How does a small protein get a grip on a surface made of a β-strand, a neighbouring helix and a few loops? Polar groups there give up water only at a cost, while nonpolar ones need a partner of the right shape. That is the problem posed by UPF0102 protein GX406_07690 from Microbacteriaceae, whose sequence here may be one domain of the protein.

Target sequence: MDGFSQCAGNPRCRLSSGELGQAGEQLAADHLASQGFRILARNWRSSRGEIDIVAASGQTVVFAEVKTRRSLRAGIPLEAITVAKLARIRHLAAEWLAATGTHSEEIRVDVYAIVHEHPTTRLQHIQAVG

The starting design is a 78-residue minibinder that the model cannot place confidently on the target.

Starting sequence: MRRRVYEFQESPNTRVRVEVELDDEGYFTVRFLRRTYSPERGGRRRETDLLIIAPNWEAAERVLRENGISPELLEEFR

Here is the predicted structure of the unmutated complex.
Amino acid sequence: MDGFSQCAGNPRCRLSSGELGQAGEQLAADHLASQGFRILARNWRSSRGEIDIVAASGQTVVFAEVKTRRSLRAGIPLEAITVAKLARIRHLAAEWLAATGTHSEEIRVDVYAIVHEHPTTRLQHIQAVG
Amino acid sequence: MRRRVYEFQESPNTRVRVEVELDDEGYFTVRFLRRTYSPERGGRRRETDLLIIAPNWEAAERVLRENGISPELLEEFR
């Protein structure tokens, strides 16, 4: 099910930063799929940035930001998204819709906050952050 | 596969559903689904799904305790 399973049973197992991000993104995609969404794009890029996941169900298109870390630490909450980042995601979403010719009645920006503190994985899905 | 579910009102506007599932591989999945009703936003509902995949009961129990589940209820999830 999730990419974090490759470390199961090994207390010294550590994913690289790239592996951690890939596993977190896969878990988020699987979670969206379990909610009935079809994944339309991953890591979609333009000159203005990247969208981690684009998914759709019915007339709703979701643009998801995925953040993955190794631990919960005091400080800025992982699920927080800045006004500037939200604005950039909205611009990228418009670019994606135009580039693909996709029509939708509802557009949503969601955040996935994932913490993998081996051997435990925590996934938090926050709908409609902006 | 074994699954236990508990629901409670966390506040006047927030209802929480807690699910604990033990799969055939011995992993526990602990899920907290919060549904918040916001009168200021025209009664719009917001959902937050927190899912923790734990390798054994001890890890799952810690997650449940850290999230306010009483000792009495912990035995119901074992």

Every structure and outcome here comes from computation, not from an assay. All mutations are in the binder, and each design is built on and compared with the incumbent, the best design so far.

What comes of D to Q at position 49, in the binder's fourth strand? With the starting pose uncertain, D49 has no contacts that can be trusted.

Result: Predicted binding is about the same, so the starting design remains the incumbent. Q49 hydrogen-bonds to the target's helix residues H31 and Q35, and its backbone pairs with that of the target's H125. Plausible contacts alone do not guarantee a gain.

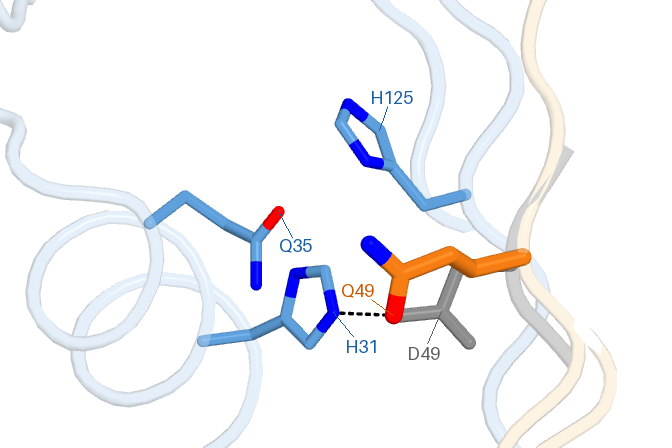
D to Q at position 49 with the target's H31, Q35 and H125; in the close-ups, the old side chain is gray, the new one orange and target residues blue. These views use one predicted model apiece and draw its polar contacts as dashes; only those that persist from model to model count as bonds in the text.

How does I to L at position 52, further along that strand, fare? I52 likewise has no reliable contacts.

Result: The design is less likely to bind, by the model, and is dropped. Its pose is still uncertain, so contacts offer no explanation. Leucine lacks isoleucine's branch at the β-carbon, a feature that generally favors strands, and that may matter here.

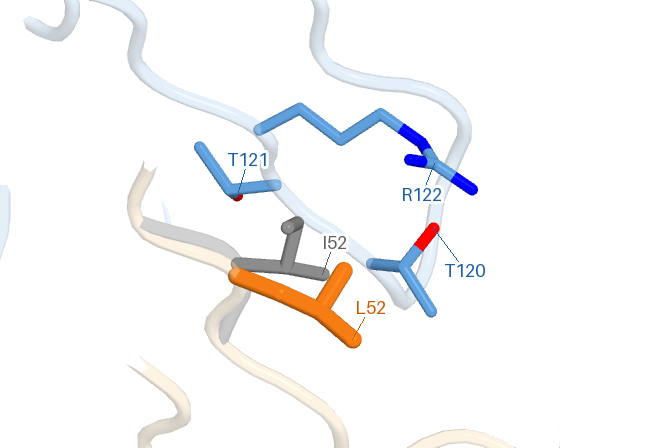
I to L at position 52, with the target's T120, T121 and R122.

And R to P at position 46, in the same strand? No target partner can be assigned to R46.

Result: Proline is predicted to diminish binding, and R46 stays. Again no dependable pose emerges. Proline has no backbone NH and fits poorly into most strands, so it may distort this one.

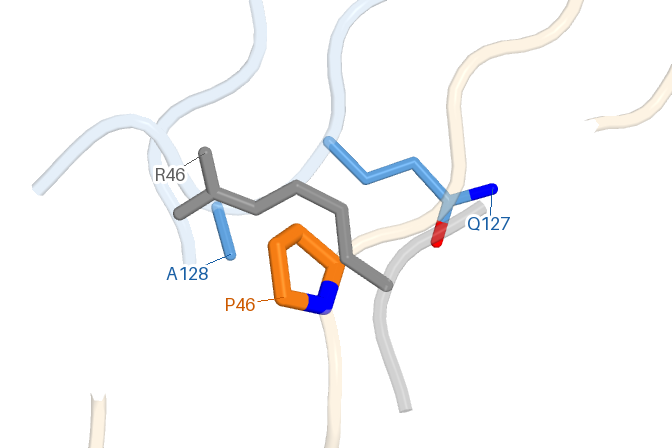
R to P at position 46, with the target's Q127 and A128.

What about D to E at position 49? D49 still has no established contacts, and the mutation keeps its charge while adding a methylene group.

Result: The model expects a boost in binding, and this design becomes the incumbent. E49 hydrogen-bonds to the target's H31 and rests against it, while its backbone pairs with the target's H125. Aspartate has the same charge and glutamine about the same reach, so the gain probably needs both properties together.

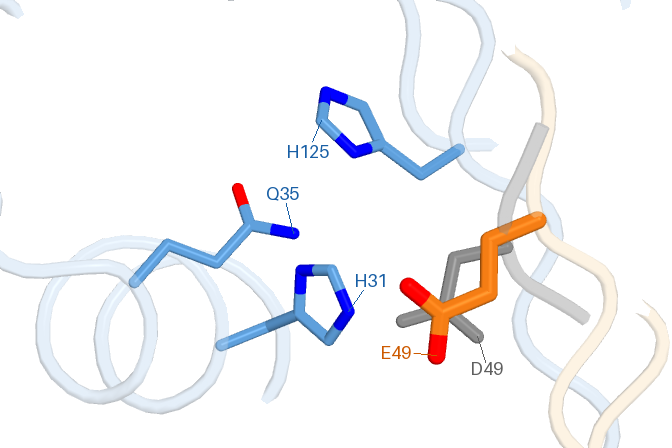
D to E at position 49, with the target's H31, Q35 and H125.

What happens with E to Q at position 47 together with I to M at position 52? E47 lies against the target's Q127, and I52 against the target's R122.

Result: The pair is predicted to diminish binding and is not kept. The model can no longer place the binder reliably. The lost charge at 47 or the flexible, unbranched chain at 52 could be responsible, and this design cannot separate them.

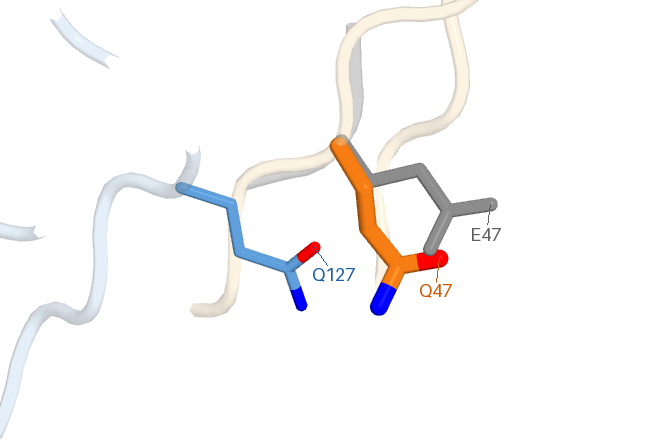
E to Q at position 47, with the target's Q127.

How does the interface respond to E to F at position 49? E49 touches and hydrogen-bonds to the target's H31, and pairs through its backbone with the target's H125.

Result: By the model, binding becomes less likely, so E49 stays. The pose turns uncertain. A phenyl ring can lie against histidine, but it cannot replace the carboxylate's hydrogen bond, which may explain the loss.

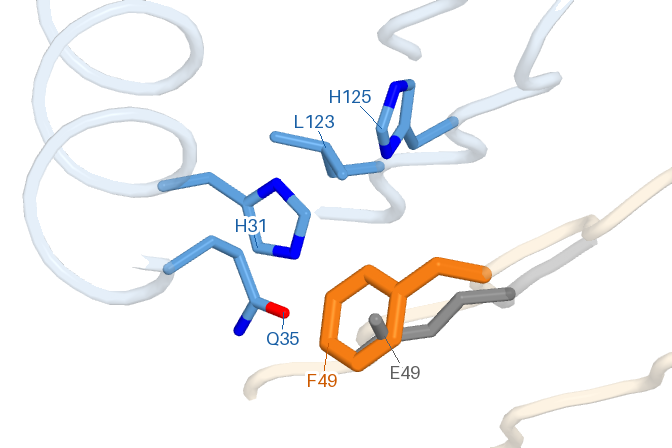
E to F at position 49, with the target's H31, Q35, L123 and H125.

What does L to Y at position 51 do? L51, in the fourth strand, meets the target's L123 through both backbone hydrogen bonding and side-chain packing.

Result: Tyrosine is predicted to diminish binding and is discarded. No trustworthy pose remains. The ring may be too bulky for this spot, or its hydroxyl may lack a partner.

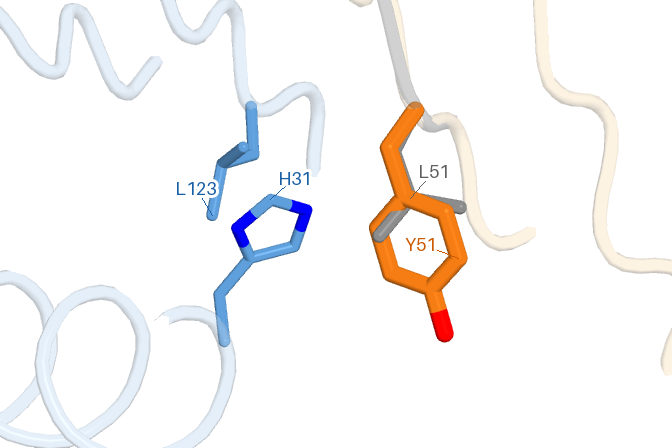
L to Y at position 51, with the target's H31 and L123.

How about L to F at position 51? The same L51 contacts with the target's L123 are at stake, and this ring has no hydroxyl.

Result: This design too is less likely to bind, by the model, and its pose is unresolved. L51 stays. Since both rings fare poorly, aromatic bulk is a likelier cause than the hydroxyl.

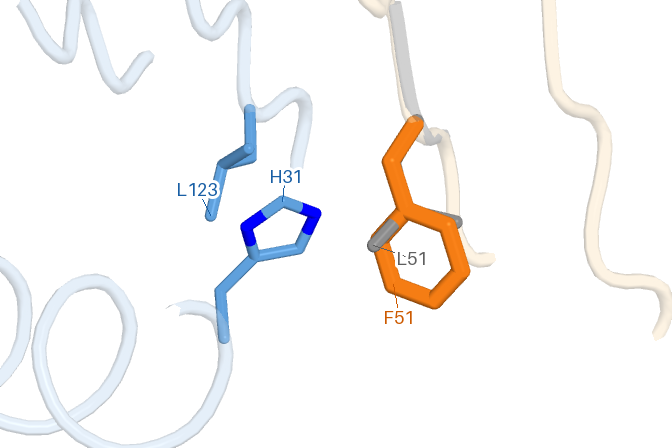
L to F at position 51, with the target's H31 and L123.

What follows from I to V at position 52? I52 rests on the target's R122, and valine is one carbon smaller.

Result: Valine is predicted to boost binding and joins E49 in the new incumbent. V52 rests on the same R122, so the contacts do not explain the gain. Taken with the leucine and methionine designs, it suggests that a compact, β-branched side chain suits this position.

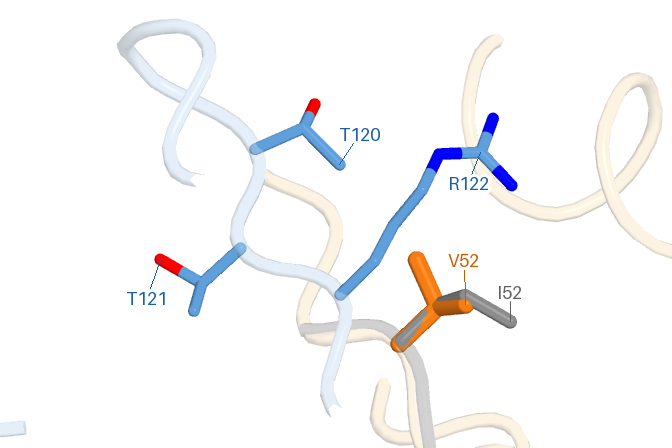
I to V at position 52, with the target's T120, T121 and R122.

Where does E to S at position 49 lead? E49 engages the target's H31 with its side chain and the target's H125 with its backbone.

Result: The model finds the design far less likely to bind, and E49 is retained. The binder loses its well-defined placement. Serine can form hydrogen bonds, but it is uncharged and probably too short to reach the target's helix.

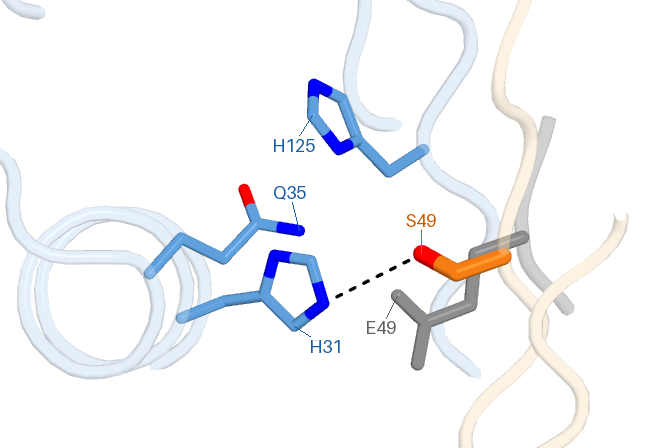
E to S at position 49, with the target's H31, Q35 and H125.

What is the effect of L to E at position 50? L50, in the fourth strand, only grazes the target's L123 and Q124.

Result: Predicted binding diminishes, and the incumbent stands. Yet E50 forms a salt bridge with the target's R122 and lies against its Q124, while the binder's V52 gains contact with the target's T120. These contacts do not account for the loss. Perhaps the salt bridge fails to repay the cost of stripping water from the charged groups.

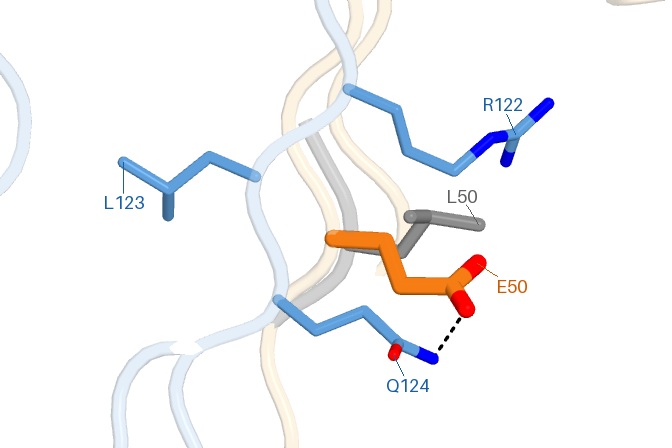
L to E at position 50, with the target's R122, L123 and Q124.

How do E to R at position 47 and I to W at position 53 fare together? E47 packs against the target's Q127 and pairs with its backbone, while I53 makes only backbone contact, with the target's T121.

Result: By the model, this design is far more likely to bind, and both mutations enter the incumbent. R47 keeps the contacts E47 had. W53 keeps the backbone pairing and spreads its ring over the target's L27, T121 and L123. Covering that largely nonpolar patch is a plausible source of the gain, but neither mutation is tested alone, and the charge reversal could also contribute.

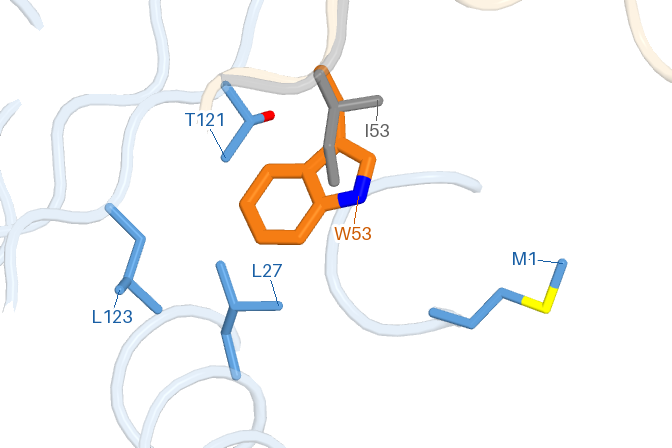
I to W at position 53, with the target's M1, L27, T121 and L123.

What about E to M at position 25, in a binder loop? E25 has no lasting contact with the target in the incumbent.

Result: Binding is essentially unchanged, by the model, and E25 stays. M25 finds no steady partner either, which probably explains the indifference.

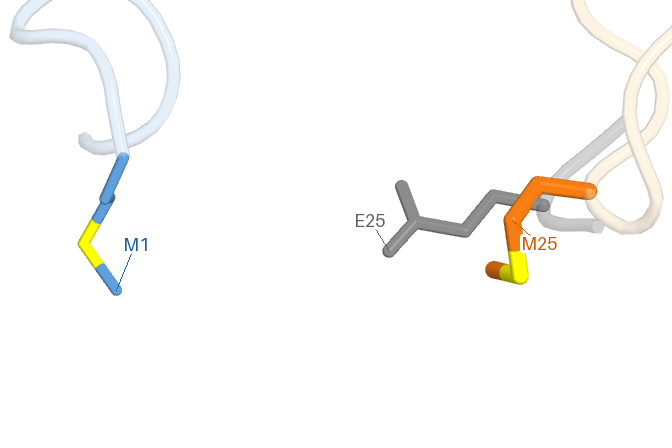
E to M at position 25, with the target's M1.

What comes of combining L to E at position 50 with V to I at position 52? L50 brushes the target's R122, L123 and Q124, and V52 rests on that R122.

Result: The combination is predicted to diminish binding sharply and is set aside. E50 packs and forms a salt bridge with the target's R122, and I52 touches the target's T120 and R122, but the binder's R47 no longer packs against the target's Q127. E50 and I52 have each compared poorly with the incumbent's residue before, so both may contribute.

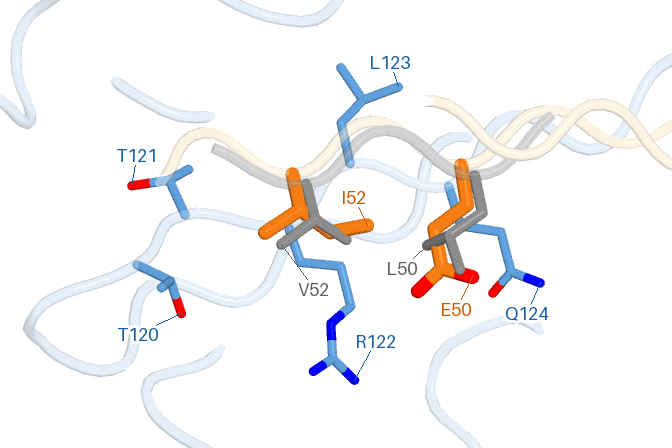
V to I at position 52 and L to E at position 50, with the target's T120, T121, R122, L123 and Q124.

How does E to K at position 49 play out? E49 hydrogen-bonds to the target's H31 and pairs with the backbone of its H125.

Result: Lysine makes binding far less likely, by the model, so the incumbent holds. K49 keeps the backbone pairing but hydrogen-bonds to the target's Q35 in place of H31, and the binder's T48 and L50 now lie against the target's Q124. Reach without a negative charge again seems insufficient, and a positive charge may sit poorly near the target's histidines.

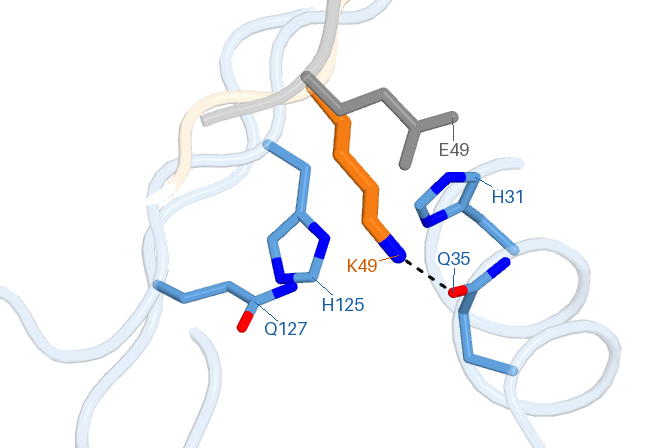
E to K at position 49, with the target's H31, Q35, H125 and Q127.

And E to I at position 25 with E to Y at position 49? E25 has no steady partner, while E49 bonds to the target's H31 and the backbone of its H125.

Result: The model predicts diminished binding, and neither mutation is kept. I25 makes no lasting contact. Y49 lies against the target's H31 and H125, keeps the backbone pairing and hydrogen-bonds to the target's Q35. Losing the carboxylate's bond to H31 is the likelier cause, though the two mutations are not separated.

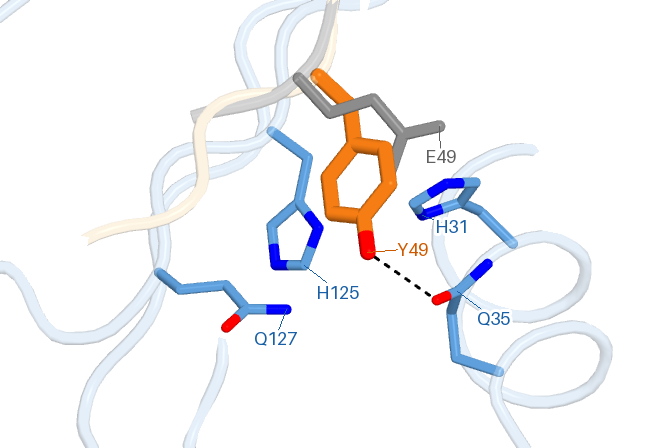
E to Y at position 49, with the target's H31, Q35, H125 and Q127.

What happens with L to I at position 51? L51 packs against the target's L123 and pairs with its backbone.

Result: Isoleucine is predicted to boost binding, giving a new incumbent. I51 keeps the backbone pairing but not the packing, and the binder's W53 loses touch with the target's L27. Elsewhere, the binder's D23 and E25 form salt bridges with the target's loop residue R12, and the binder's Y27 rests against it. β-branching may steady the strand and shift the pose enough to bring R12 within reach.

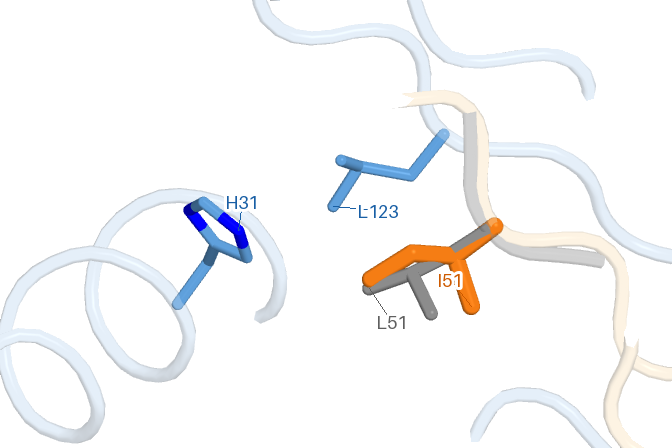
L to I at position 51, with the target's H31 and L123.

What do R to S at position 31 and R to E at position 41 do together? The binder's R31, in its third strand, and R41, in a loop, have no steady target contacts.

Result: Predicted binding stays about level, and the incumbent is kept. Neither S31 nor E41 gains a lasting partner, so these positions probably lie outside the interface.

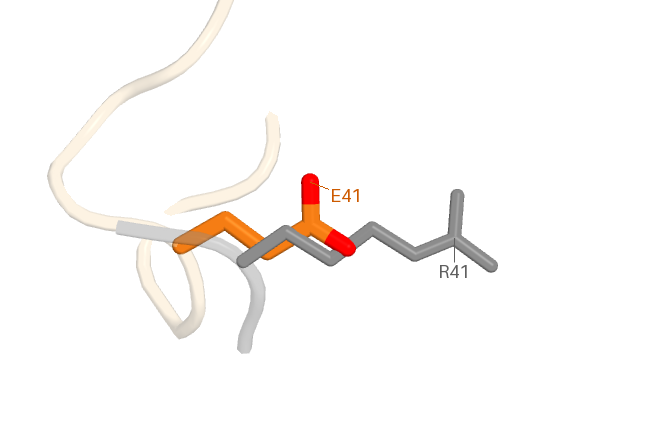
R to E at position 41, with the old binder laid onto the new pose and no target residue close enough to draw.

The best design overall carries R47, E49, I51, V52 and W53 as its changes from the start. By the model, it is far more likely to bind than the starting design, and its interface is predicted with confidence.

Final sequence: MRRRVYEFQESPNTRVRVEVELDDEGYFTVRFLRRTYSPERGGRRRRTELIVWAPNWEAAERVLRENGISPELLEEFR

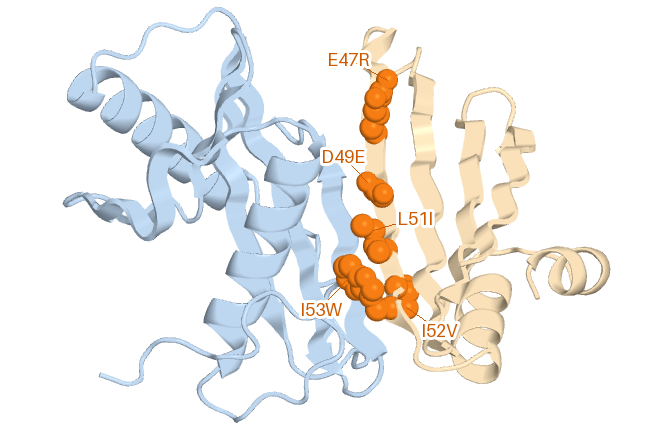
The final complex, with the target pale blue, the binder pale orange and side chains that differ from the start as orange spheres.

So what does this target want from a binder? The predictions favor a strand laid alongside the target's own, with binder positions 47, 49, 51 and 53 pairing through the backbone with the target's Q127, H125, L123 and T121, respectively.

Along that strand, they favor glutamate at 49, with the length and charge to engage the target's H31. They favor β-branched nonpolar residues at 51 and 52, namely isoleucine and valine, and leucine over glutamate at 50 beside the target's R122. Tryptophan at 53 covers the target's P11, T121 and L123, and arginine at 47 lies against its Q127, though these two are supported only as a pair. In the final model, the binder's T48 and P55 also touch the target's I126 and P119, respectively, and the binder's D23, E25 and Y27 offer acidic and aromatic partners to the target's R12.

The predictions argue against proline at 46, against short, aromatic or positive side chains at 49, against aromatic rings at 51 and against side chains larger than valine at 52. They also caution against trusting a new contact by itself, since glutamate at 50 gains a salt bridge and still diminishes predicted binding.